Substitutions in a nanobody against ComFB

The target was competence protein ComFB from Gammaproteobacteria, possibly a single domain of it: MILDNIHNHFENLVCEEIQRYQAKQGKTFSDHALEDVACLALNHLPARYVRHSVDIAFYLTPKEHADMDQQVSDAVAVAFDLVVLHPHQD

The starting nanobody, numbered sequentially like the target, was: QVQLVESGGRLVQTGGSLRLSCAASGDTLSDYHVGWFRQAPGKEREFVAAIEAKDGETYYADSVAGRFTISRDNAKNTVALQMNSLKPEDTAIYYCAAHDPRRYRGGIHYWGQGTQVTVSS

A model of the two together, with the target as the first chain:
């Protein structure tokens, strides 16, 4: 189907930022907590659908890349704060 | 880590052709998205062409489409830019650039030092 070969680039950025955040804090979180963080972060980010990462890596300016990275950093940090304060009940 | 070294830049006449080469060391270029950017004096660096990791799909800026061709030689671990029908506005420093598709943050991760292309009337 036509959607099989596209993805939201912010998914990749959020996943990478979650790993970076955990490394920076010296902590690991459960899979469920990380899934909650990813959902919260992605729901605060705009959609950026692409076929390939080359569409982003090469076509955006350094400022546009920095702005995207900052949006992701902020969204992930807020998401971790929310998950820590309001842990999801399984 | 990959290190990138460009070569082939020189003075050419309008309408001429030139082939730039980007040689890599430290890693395998076919694992990276690789491309060319250029920067004219007083202007921002602009995208020229790219070739995708693995699959080798190619991409071109509108200003060079049909005139430039990017290609990869896996045996030599190089990426080349064939530039035909050169115009004075193609005058710039040309940079080889690489993006590791396993690292999404930051866009371009590795840059060469650049090679000067000058197109005279």
């Amino acid at each position: 189907m036509i959607l099989d070969n596209i993805h939201n680039h912010f998914e990749n950025l959020v996943c990478e930022e979650i790993q970076r955040y955990q490394a920076k804090q010296g902590k690991t979180f459960s899979d469920h907590a990380l899934e909650d963080v990813a959902c919260l972060a992605l729901n605060h980010l705009p959609a950026r659908y692409v076929r390939h990462s080359v569409d982003i890596a090469f076509y955006l300016t350094p400022k546009e890349h920095a702005d995207m990275d900052q949006q992701v950093s902020d969204a992930v940090a807020v998401a971790f704060d929310l998950v820590v304060l309001h842990p999801h009940q399984d | 880590q990959v290190q990138l070294v460009e070569s082939g830049g020189r003075l050419v006449q309008t309408g001429g052709s030139l082939r730039l080469s980007c040689a890599a060391s430290g890693d395998t270029l076919s694992d990276y998205h690789v491309g060319w950017f250029r920067q004219a004096p007083g202007k921002e660096r602009e995208f020229v062409a790219a070739i995708e990791a693995k699959d080798g799909e190619t991409y071109y800026a509108d200003s060079v489409a049909g005139r430039f061709t990017i290609s990869r030689d896996n045996a030599k671990n190089t990426v080349a830019l064939q530039m035909n029908s050169l115009k004075p506005e193609d005058t710039a420093i040309y940079y080889c650039a690489a993006h590791d598709p396993r690292r999404y943050r930051g866009g371009i991760h590795y840059w060469g030092q650049g090679t000067q292309v000058t197109v005279s009337s």

Every structure and every effect on binding described here came from computation rather than experiment.

Step 1. E57D+R103H changed two peripheral binder residues: E57 in CDR2 grazed target R51 and H52, and R103 in CDR3 grazed target E16. Modeling suggested that the binder roughly retained its affinity, and the starting sequence remained the working design. D57 had no steady contact and H103 still only brushed E16, so probably neither position contributed much.

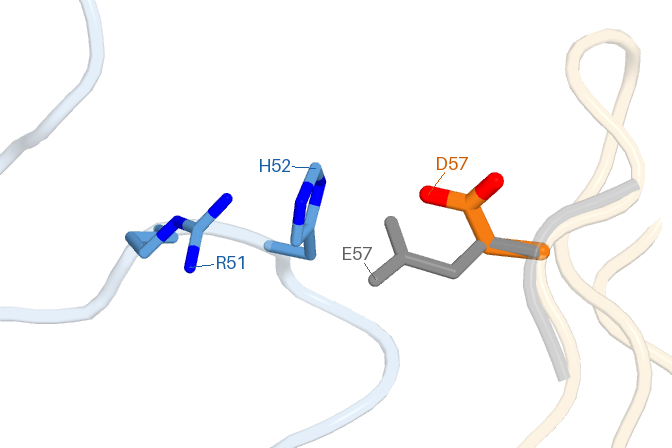
Binder E57D beside target R51 and H52, with the old side chain gray, the new one orange and target residues blue. Throughout, dashed lines are the polar contacts of just the one model drawn; some don't hold up in repeat predictions, and the text doesn't count them.

Step 2. G106S added a side chain to a CDR3 glycine whose backbone hydrogen-bonded to target D69. Predicted binding deteriorated, and the substitution was dropped. The variant could not be placed reliably on the target. The loop may have needed glycine's small size or its unusual backbone freedom.

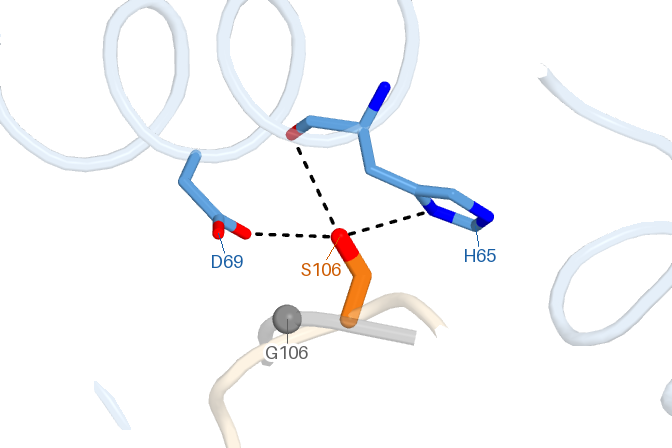
Binder G106S with target H65 and D69.

Step 3. I108A trimmed a CDR3 side chain resting on target F58. The variant was computed to be about as tight as the working design and was not kept. Alanine still reached F58, suggesting that isoleucine's bulk was dispensable. Binder Y59 gained a hydrogen bond to target H52, while binder G106 lost its bond to D69.

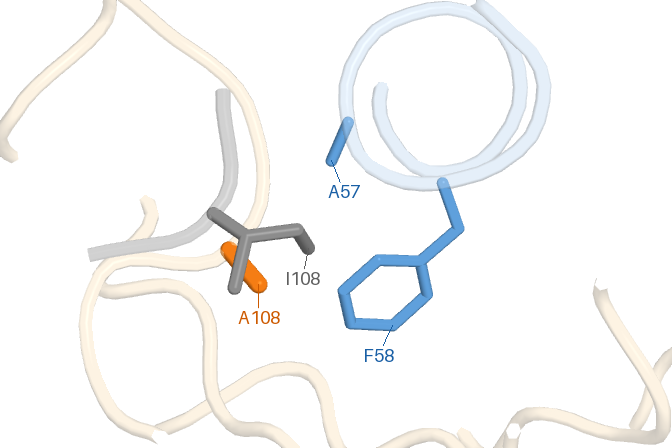
Binder I108A with target A57 and F58.

Step 4. E57L put a hydrophobic residue in place of the binder glutamate skirting target R51 and H52. The nanobody was expected to bind about as strongly, so E57 stayed. Leucine merely brushed H52, consistent with a position too peripheral for charge to matter.

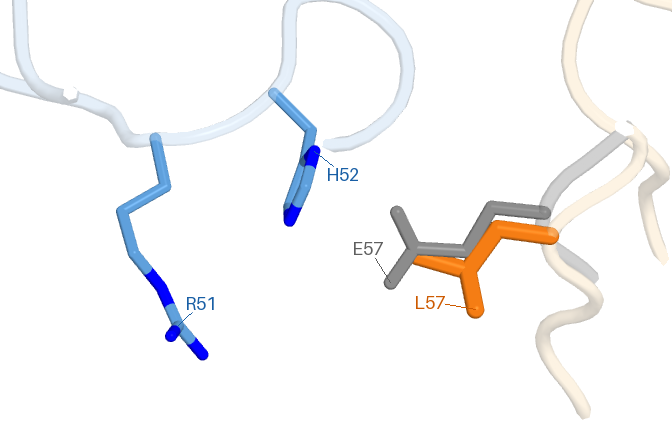
Binder E57L near target R51 and H52.

Step 5. Y59R+G106S replaced the CDR2 tyrosine lying against target V54 and the glycine bonded to target D69. Modeling indicated a loss of affinity, and the pair was discarded. No dependable binding arrangement emerged. G106S had done the same alone, so little could be inferred about the arginine.

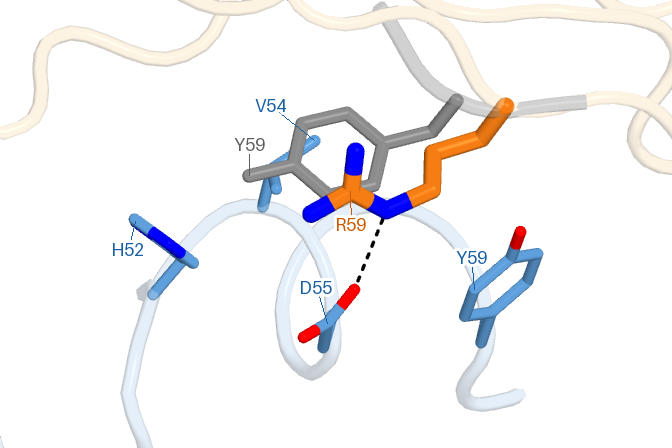
Binder Y59R with target H52, V54, D55 and Y59.

Step 6. A50K lengthened a small CDR2 residue that touched target F58. Predicted binding improved, and this became the working design. K50 kept the F58 contact and formed a salt bridge with target D55. Lysine probably suited the site because its hydrocarbon stem could lie along the ring while its charged tip reached the carboxylate. The gain came although binder H33 and E52 lost their hydrogen bonds to target S53 and H52, respectively, and binder Y59 left target V54.

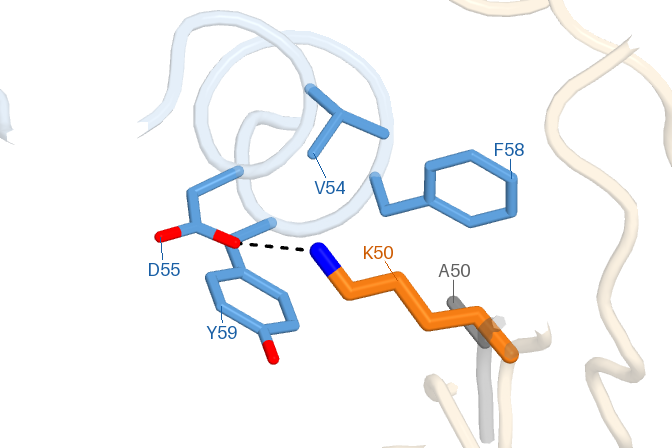
Binder A50K with target V54, D55, F58 and Y59.

Step 7. R105K altered a CDR3 arginine that made a backbone hydrogen bond to target E16 and lay against target D69 and the like-charged R20. The variant came out as probably looser and was set aside. Lysine kept the backbone bond and the D69 contact but no longer packed against R20, although the charges stayed close. Binder Y104 also lost its packing against E16. Arginine's flat guanidinium group may have offered a surface that charge alone could not replace.

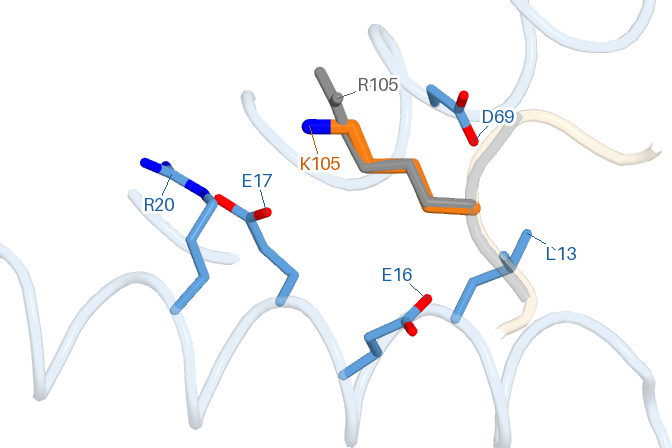
Binder R105K with target L13, E16, E17, R20 and D69.

Step 8. G107L enlarged the neighboring CDR3 glycine, which lightly touched target A57 and H65. The binder was expected to bind much less strongly, and G107 stayed. Its position on the target became uncertain. Despite its sparse contacts, this glycine probably allowed a close approach or a loop shape that leucine did not.

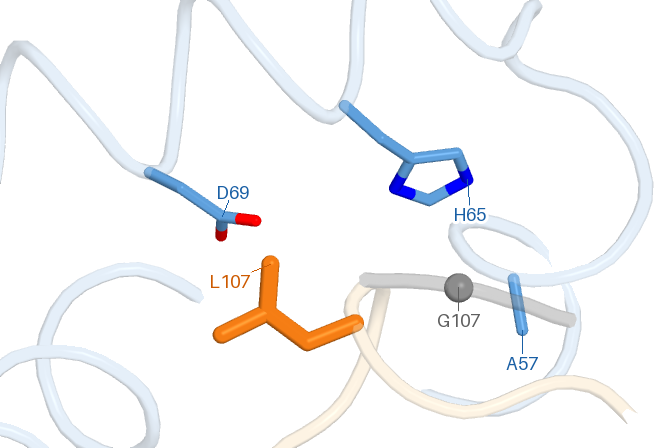
Binder G107L, laid onto the earlier design's pose, with target A57, H65 and D69.

Step 9. V34D+H99N changed a CDR1 valine at the fringe of target F58 and a CDR3 histidine set against target A57 and F58. Modeling suggested a gain in affinity, and both substitutions entered the working design. D34 remained marginal and N99 touched the same residues as the histidine had. The contacts did not explain the gain, and neither substitution could be credited separately.

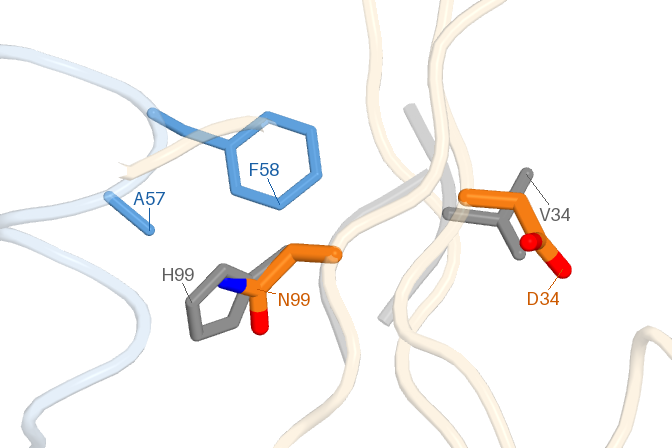
Binder H99N and V34D with target A57 and F58.

Step 10. H33Y+Y59F enlarged the CDR1 histidine lying on target V54 and F58 and removed the hydroxyl from binder Y59, which by now only grazed target Y59. Predicted binding deteriorated sharply, and the pair was rejected. Both new residues kept their predecessors' contacts, but binder N99 lost target A57. The larger ring at 33 may have nudged CDR3, though neither substitution was tested alone.

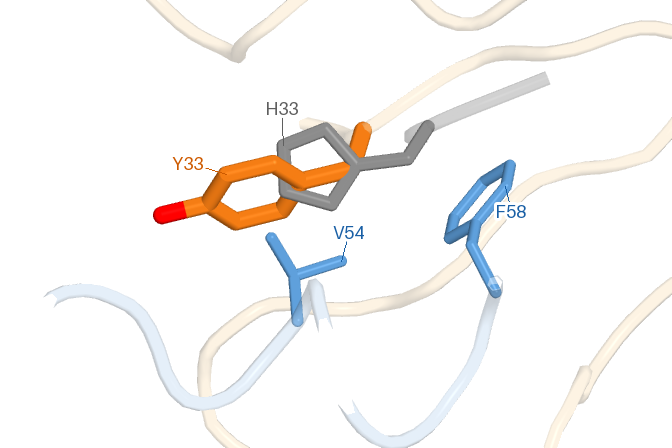
Binder H33Y with target V54 and F58.

Step 11. G106V placed a branched side chain on the binder glycine bonded to target D69. The variant was computed to be far looser and was not kept. As with serine, no reliable placement was found, again suggesting that this part of the loop had little room for a side chain.

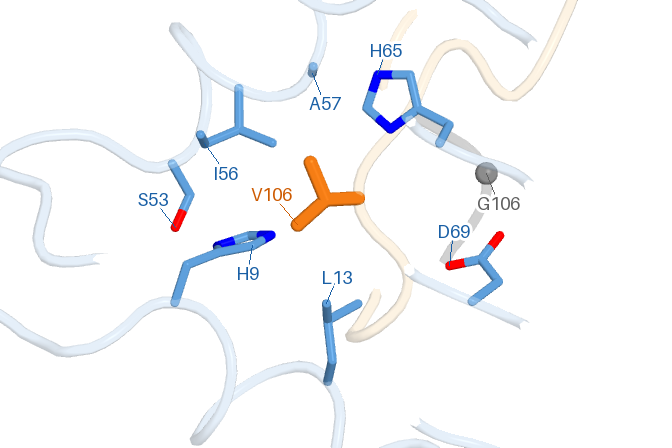
Binder G106V, superimposed on the earlier design's pose, with target H9, L13, S53, I56, A57, H65 and D69.

Step 12. Y59G+G106F removed the binder side chain grazing target Y59 and put an aromatic ring on the glycine at target D69. Binding was expected to be much weaker, so the working design stood. The model settled on no convincing complex. Losing G106 was the likelier cause, given the serine and valine results.

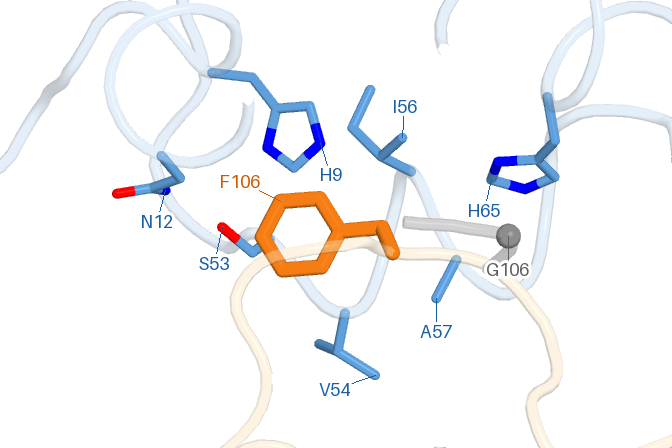
Binder G106F, laid onto the earlier design's pose, with target H9, N12, S53, V54, I56, A57 and H65.

Step 13. Y104R+G107D introduced two charges into CDR3. Y104 had nestled against target H9, N12, L13, E16 and S53, with a backbone hydrogen bond to E16, while G107 skimmed A57 and H65. Modeling suggested a large loss of affinity, and both were dropped. The binding arrangement was unresolved. Removing the ring could have been costly, but replacing G107 might have sufficed.

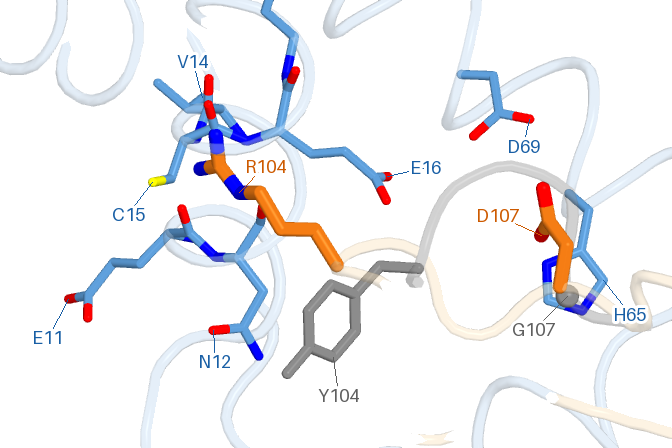
Binder Y104R and G107D, overlaid on the earlier design's pose, with target E11, N12, V14, C15, E16, E17, H65 and D69.

Step 14. Y59F+G106D+G107K changed the binder tyrosine near target Y59 and both glycines, which faced target D69, A57 and H65. Predicted binding fell steeply, and none was kept. The variant had no trustworthy placement. Losing both glycines probably disrupted the loop, and D106 may also have repelled D69.

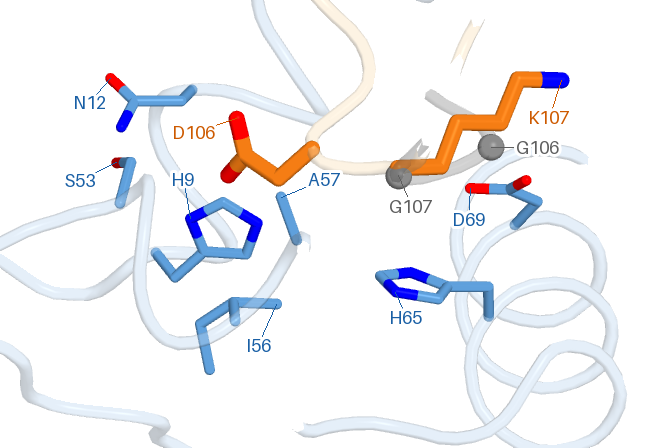
Binder G106D and G107K, laid onto the earlier design's pose, with target H9, N12, S53, I56, A57, H65 and D69.

Step 15. Y59N+R102K+R103V altered the binder tyrosine brushing target Y59 and two CDR3 arginines brushing target E16. The variant came out as probably tighter and became the working design. The new residues remained peripheral, but binder K50 now also lay against target V54 and Y59, while binder R105 lost its contact with D69. The smaller asparagine may have let K50 settle in, although the substitutions were not separated.

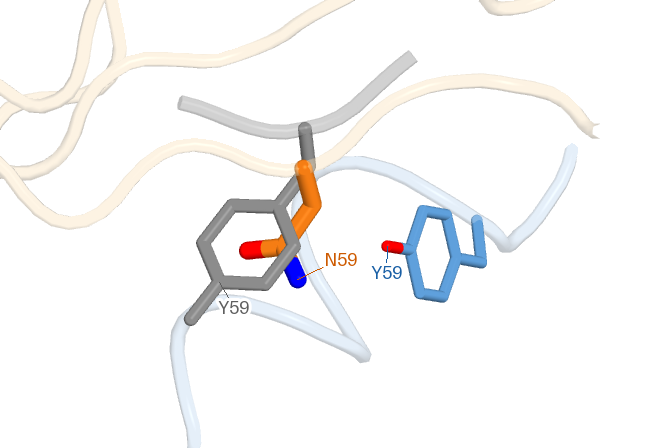
Binder Y59N beside target Y59.

Step 16. D34V+R105T+G107S restored the binder valine near target F58, shortened the arginine lying against target E16 and R20, and replaced the glycine near A57 and H65. The nanobody was expected to bind far less strongly, and the set was discarded. It could not be positioned with any assurance. Earlier losses at 105 and 107 made both suspect, and the reversion may have contributed.

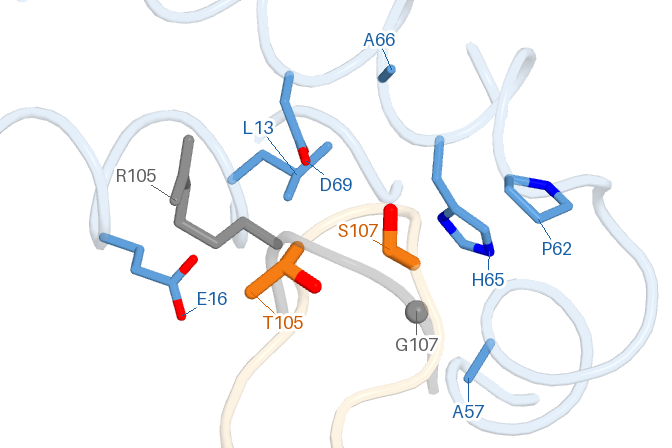
Binder R105T and G107S, superimposed on the earlier design's pose, with target L13, E16, A57, P62, H65, A66 and D69.

Step 17. G35L+G107T added side chains to two binder glycines, one in CDR1 at the edge of target F58 and the other beside target A57 and H65. Modeling indicated a large drop in affinity, and both glycines stayed. Again no reliable complex emerged. This matched every other variant lacking G107, leaving the effect of G35L unknown.

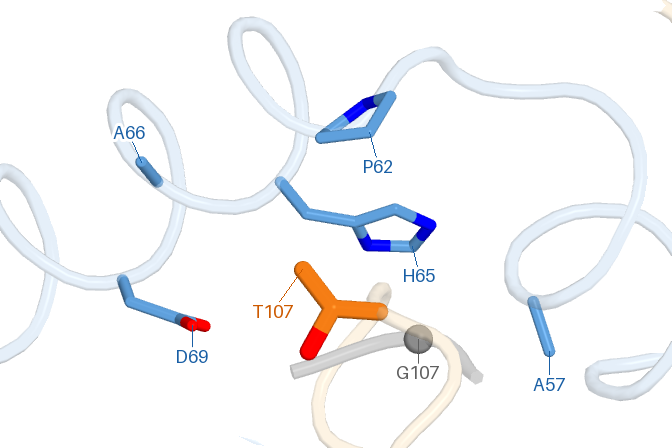
Binder G107T, laid onto the earlier design's pose, with target A57, P62, H65, A66 and D69.

The best design came from step 15 and carried V34D+A50K+Y59N+H99N+R102K+R103V. It was predicted to bind far better than the starting nanobody, with moderate confidence in the modeled interface.

Its sequence was: QVQLVESGGRLVQTGGSLRLSCAASGDTLSDYHDGWFRQAPGKEREFVAKIEAKDGETNYADSVAGRFTISRDNAKNTVALQMNSLKPEDTAIYYCAANDPKVYRGGIHYWGQGTQVTVSS

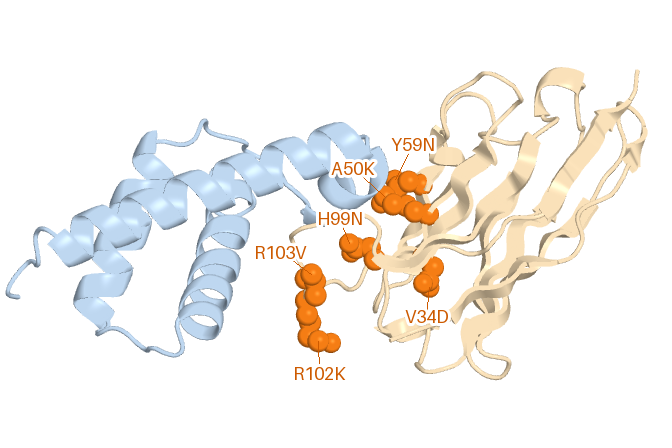
The final complex, with the target pale blue, the binder pale orange and side chains that differ from the start as orange spheres.

The predictions favored a binder that enclosed target F58 and covered the nearby V54, A57 and Y59. Binder H33, framework F37 and F47, K50, N99 and I108 all met the F58 ring, though alanine served about as well at 108. Position 50 benefited from a long, positive side chain able to reach target D55, the only gain traced to a single substitution.

In CDR3, the favored designs kept aromatic Y104 against target H9, N12, L13, E16 and S53, arginine rather than lysine at 105 beside E16 and R20, and glycine at both 106 and 107, with the backbone of 106 bonded to D69. Binder position 57 was permissive, while D34, N59, N99, K102 and V103 were supported only in combination. The predictions argued most clearly against a side chain at 106 or 107, since every variant carrying one fared worse, and more tentatively against enlarging H33 or replacing Y104.